# Side-chain replacements in an antibody Fv against a ParE toxin

The target is the ParE toxin of a Bacteroidota type II toxin-antitoxin system, parDE: MEEESSYVVDITPEGETYYYDLLKYLYSTHSEESADRKSDEILDMALSLDKMPNRGSDEDKLAFLGVGHKYLLYEVTTRKTIKIIYFIDNSAKMVYVTDFFPTEMDDSRIEERNQ

The starting Fv, numbered sequentially along each chain: VH: QVQLQESGPGLVKPSETLSLTCTVSGGSLTSGRYSWGWIRQPPGKGLEWIGSILNGKLTTYNPSLKSRVTISVDTSKNQFSLKMNSMTAADTAVYYCARLELLFPDKPGERSNAYVDYWGQGTLVTVSS VL: QSALTQPPSVSGAPGQRVAISCTGSSANGGPLGPVHWYQQLPRTAPKLLIYGNDKRASGVPDRFSGSQSGTSASLVITGLQPEDEADYFCQSLDSSLRAYVFGTGTKVTVL

All structures and binding effects here are computed, not measured.

## VH S112T

In CDR-H3, VH S112 rests against target Y20. What does threonine do here?

Predicted binding is stronger, making this the best design so far. Threonine keeps the contact, and its extra methyl may fit the ring more snugly. Elsewhere, VH R33, N55 and F104 gain contacts with target E32, Y19 and Y20 respectively, while VH L58 leaves target I11.

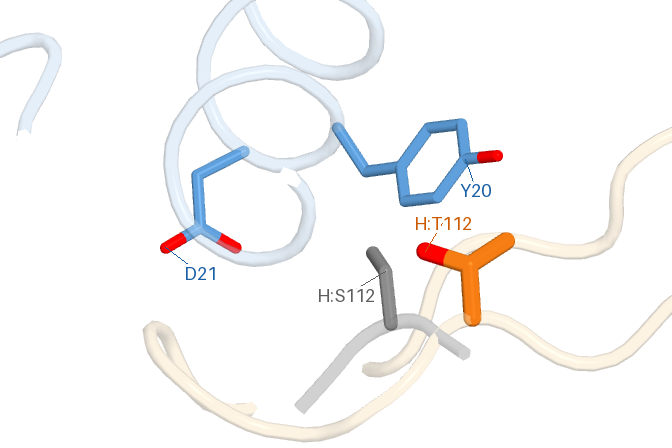
VH S112T beside target Y20 and D21, with the old side chain gray, the new one orange and target residues blue. Only one of the repeated predictions is pictured each time, with dashes for its possible hydrogen bonds; a bond that most other predictions lack is treated as absent in the text.

## VH T30I + VL G30E + VL G33A

These positions in CDR-H1 and CDR-L1 have no lasting contact with the target. Does replacing them matter?

The combination is expected to help, and it is carried forward. VH I30 now lies against target D40, and VH K57 adds packing on target D44, while both VL positions remain uninvolved. The added packing may contribute, but no replacement is tested alone.

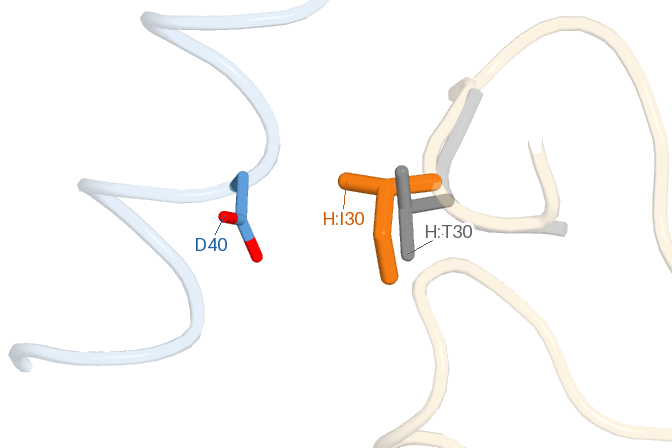
VH T30I with target D40.

## VH L54F

VH L54, in CDR-H2, sits against target Y19 and Y20. How does an aromatic ring fare there?

It is predicted to bind far worse. Phenylalanine keeps both tyrosines and reaches target L23, but VH N55 loses its hydrogen bond to target Y19, and contacts with target D44 and K24 also go. The ring probably needs more room than the site offers.

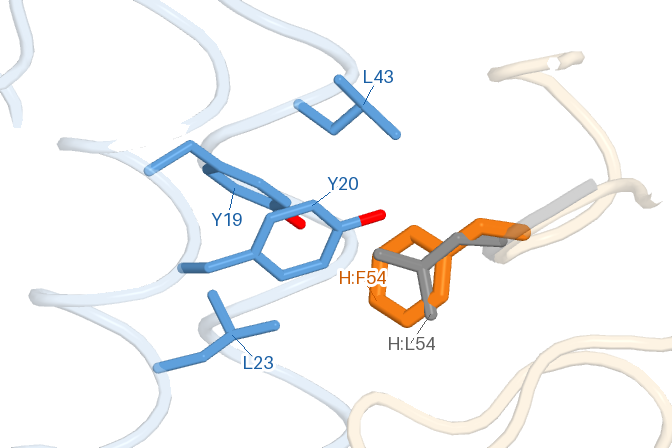
VH L54F with target Y19, Y20, L23 and L43.

## VH L58Y + L102Y + G109D

VH L58 touches target E16 and Y19, VH L102 meets target Y20, and the backbone of VH G109 hydrogen-bonds to target D21. What follows from replacing them together?

The variant scores far below the best design so far. The new tyrosines hydrogen-bond to target E16 and Y20, but VH D109 makes no stable contact, and VH L54 and N55 lose their hold on target Y19, with L54 also leaving Y20. Crowding or repulsion from target D21 could be responsible.

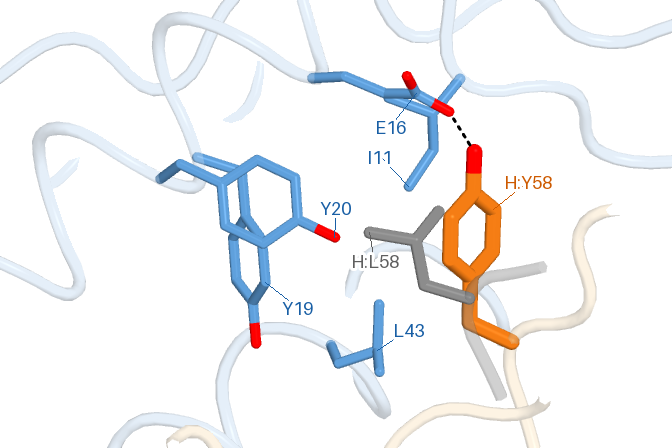
VH L58Y with target I11, E16, Y19, Y20 and L43.

## VH R33Y

In CDR-H1, VH R33 lies along target Y27 and forms a salt bridge with target E32. Can tyrosine stand in?

The calculation disfavors it. Tyrosine retains the Y27 contact but loses E32, suggesting that the positive charge matters.

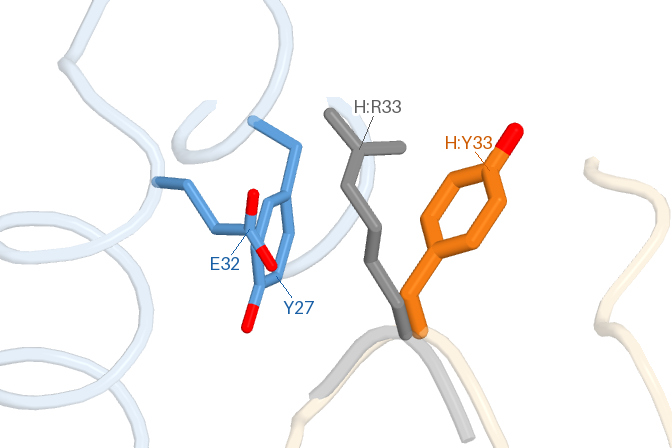
VH R33Y with target Y27 and E32.

## VH R111Q

VH R111, in CDR-H3, by now only grazes target T17. What happens with neutral glutamine?

This variant is predicted to bind better and becomes the best design so far. Glutamine also just brushes T17, so the contacts do not explain the gain.

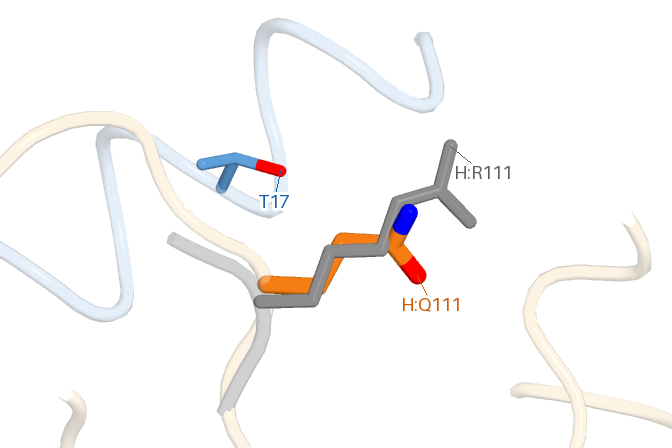
VH R111Q with target T17.

## VH P108G

VH P108, also in CDR-H3, makes only faint contact with target D21. How does flexible glycine compare?

It scores about level, so proline stays. The contact remains marginal, and proline's rigidity seems to matter little here.

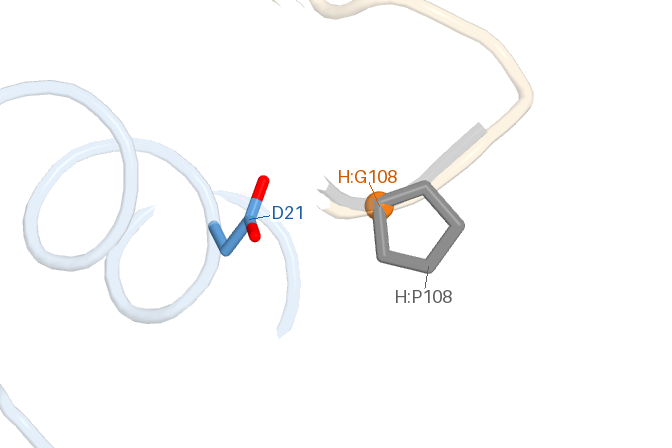
VH P108G with target D21.

## VH I30E + R33L + L58I

VH I30 touches target D40, VH R33 holds target Y27 and E32, and VH L58 meets target E16 and Y19. How does this set of replacements do?

Predicted binding is weaker. VH I58 extends its contacts to target I11 and L43, but VH E30 loses D40 and VH L33 keeps only Y27. The missing salt bridge is a plausible cause, as with VH R33Y, though placing glutamate near target D40 may also cost something.

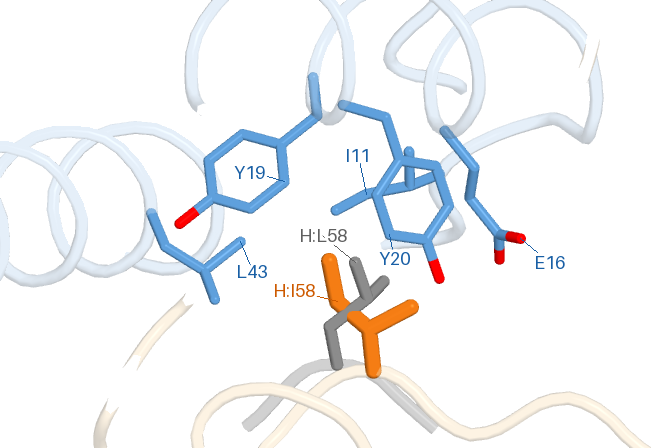
VH L58I with target I11, E16, Y19, Y20 and L43.

## VH I30V + G32D + L54I

VH I30 meets target D40, the backbone of VH G32 hydrogen-bonds to target Y27, and VH L54 rests on target Y19 and Y20. What do valine, aspartate and isoleucine bring?

Together they are expected to hurt greatly. The complex cannot be placed reliably, so new contacts are unknown. Aspartate may fit poorly near target E32 and D36, or isoleucine's branching may disturb the tyrosine packing, but the effects cannot be separated.

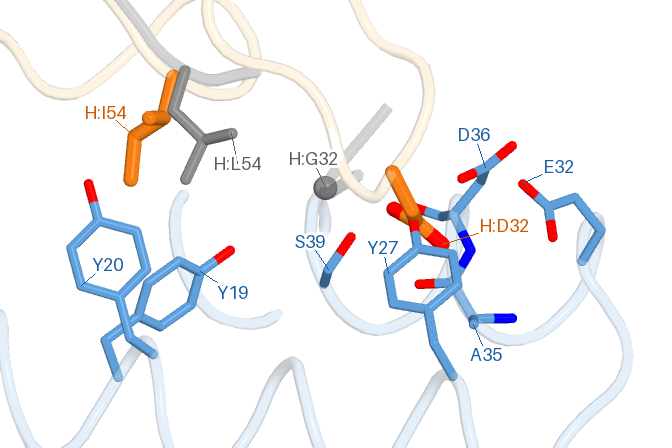
VH G32D + L54I laid onto the earlier design's pose, with target Y19, Y20, Y27, E32, A35, D36 and S39.

## VH P108R

VH P108 sits at the fringe of target D21. What does a long, positive side chain change?

Predicted binding is essentially unchanged, and proline is kept. Arginine leans on D21 but also approaches the like charge of target R113, so the effects may cancel.

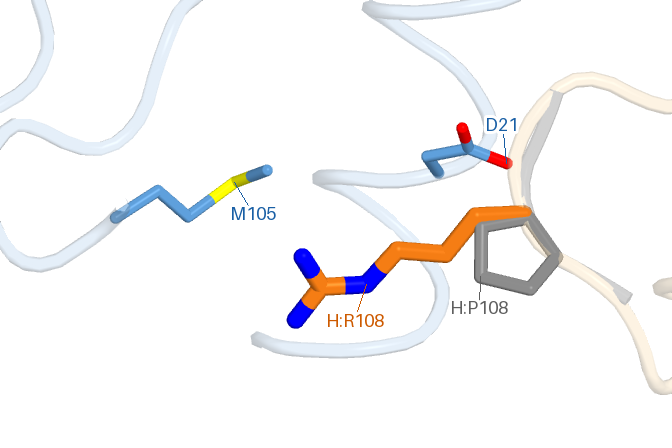
VH P108R with target D21 and M105.

## VH F104H

In CDR-H3, VH F104 lies against target L23 and K24. How does a smaller, more polar ring fare?

The calculation has no clear preference, so phenylalanine remains. Histidine keeps K24 and trades L23 for target Y20, apparently offering comparable packing.

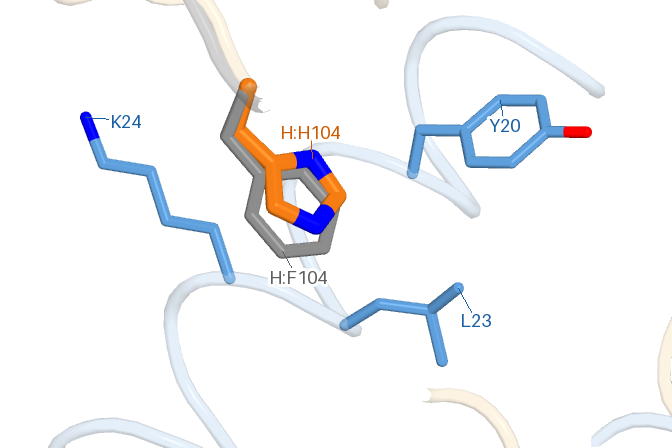
VH F104H with target Y20, L23 and K24.

## VH R33K

VH R33 spans target Y27 and E32, pairing with the latter's charge. What about lysine?

It scores about the same, and arginine is retained. Lysine preserves both the packing and the salt bridge, supporting the idea that this position needs a long, positive side chain.

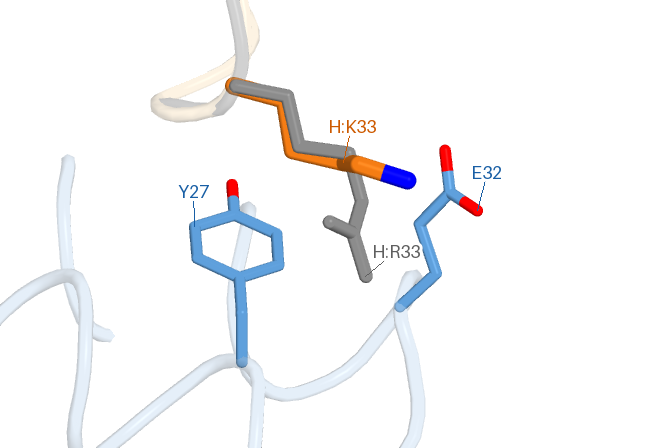
VH R33K with target Y27 and E32.

## VH L58K + G109K + T112M

VH L58 touches target E16 and Y19, VH G109 bonds through its backbone to target D21, and VH T112 meets target Y20. What do longer side chains do?

The variant is predicted to bind worse. VH K58 forms a salt bridge with E16 but leaves Y19, VH K109 keeps the backbone bond and adds target Y18, and VH M112 stays on Y20. However, VH L54 and L102 lose their tyrosine packing, which may outweigh the additions.

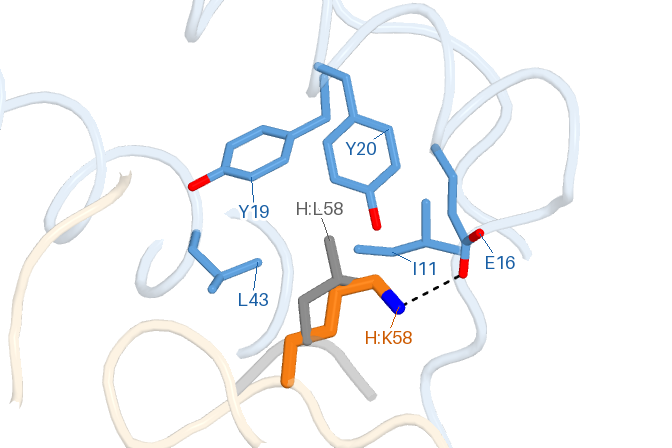
VH L58K with target I11, E16, Y19, Y20 and L43.

## VH F104E

The ring of VH F104 covers target L23 and K24. How does glutamate behave beside that lysine?

Predicted binding is much weaker. A salt bridge to K24 forms, but the pose shifts, and VH R33, VH D106 and VL R98 lose contacts with target E32, K24 and T17 respectively. The charge pair apparently cannot replace the packing that either ring provides.

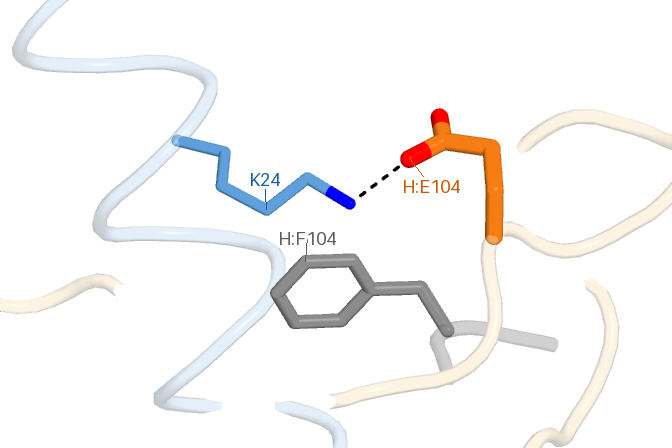
VH F104E with target K24, the old binder laid onto the new pose.

## VH K57L

In CDR-H2, VH K57 forms salt bridges with target D40 and D44 and lies against target L43 and L47. What is the effect of leucine?

This replacement is expected to hurt. It keeps the hydrophobic contacts but loses the aspartates, suggesting that lysine contributes through its charged tip as well as its carbon chain.

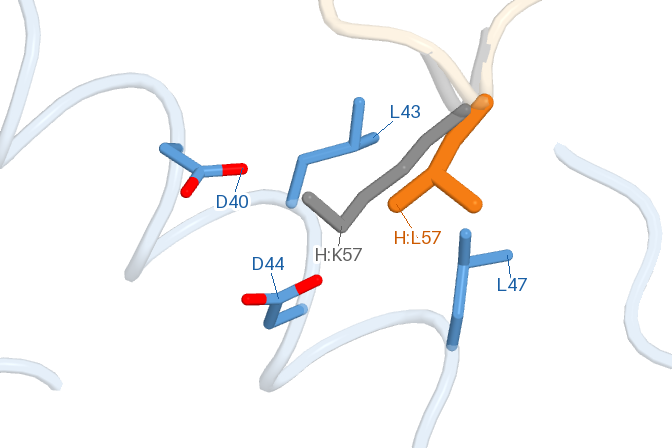
VH K57L with target D40, L43, D44 and L47.

## The final design

The best design overall carries VH T30I + R111Q + T112 in place of S112, together with VL G30E + G33A. It is predicted to bind far better than the start, with a confidently modelled interface.

Its sequences: VH: QVQLQESGPGLVKPSETLSLTCTVSGGSLISGRYSWGWIRQPPGKGLEWIGSILNGKLTTYNPSLKSRVTISVDTSKNQFSLKMNSMTAADTAVYYCARLELLFPDKPGEQTNAYVDYWGQGTLVTVSS VL: QSALTQPPSVSGAPGQRVAISCTGSSANGEPLAPVHWYQQLPRTAPKLLIYGNDKRASGVPDRFSGSQSGTSASLVITGLQPEDEADYFCQSLDSSLRAYVFGTGTKVTVL

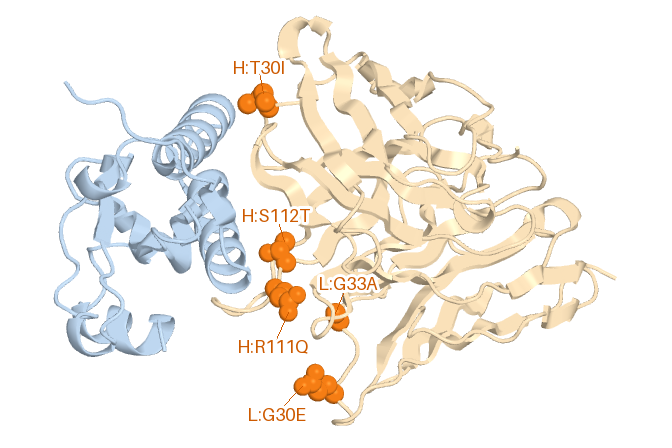
The final complex, with the target pale blue, the binder pale orange and side chains that differ from the start as orange spheres.

## What does this target want from a binder?

The predictions favor moderately sized side chains against the helix bearing target Y19 and Y20: leucine at VH 54 and threonine at VH 112. The leucines at VH 58 and 102 also pack there, though their alternatives appear only in combinations. VH 104 suits a ring, phenylalanine or histidine, against target K24.

Positive charge is favored opposite the acidic residues: arginine or lysine at VH 33 for target E32, and lysine at VH 57 for target D40 and D44. At the edges, glutamine is preferred to arginine at VH 111, VH 108 is tolerant, and VH I30 belongs to a favored combination.

The calculations argue against phenylalanine at VH 54, glutamate at VH 104, removing the charge at VH 33 or 57, and gaining new polar contacts at the expense of packing on the target's tyrosines.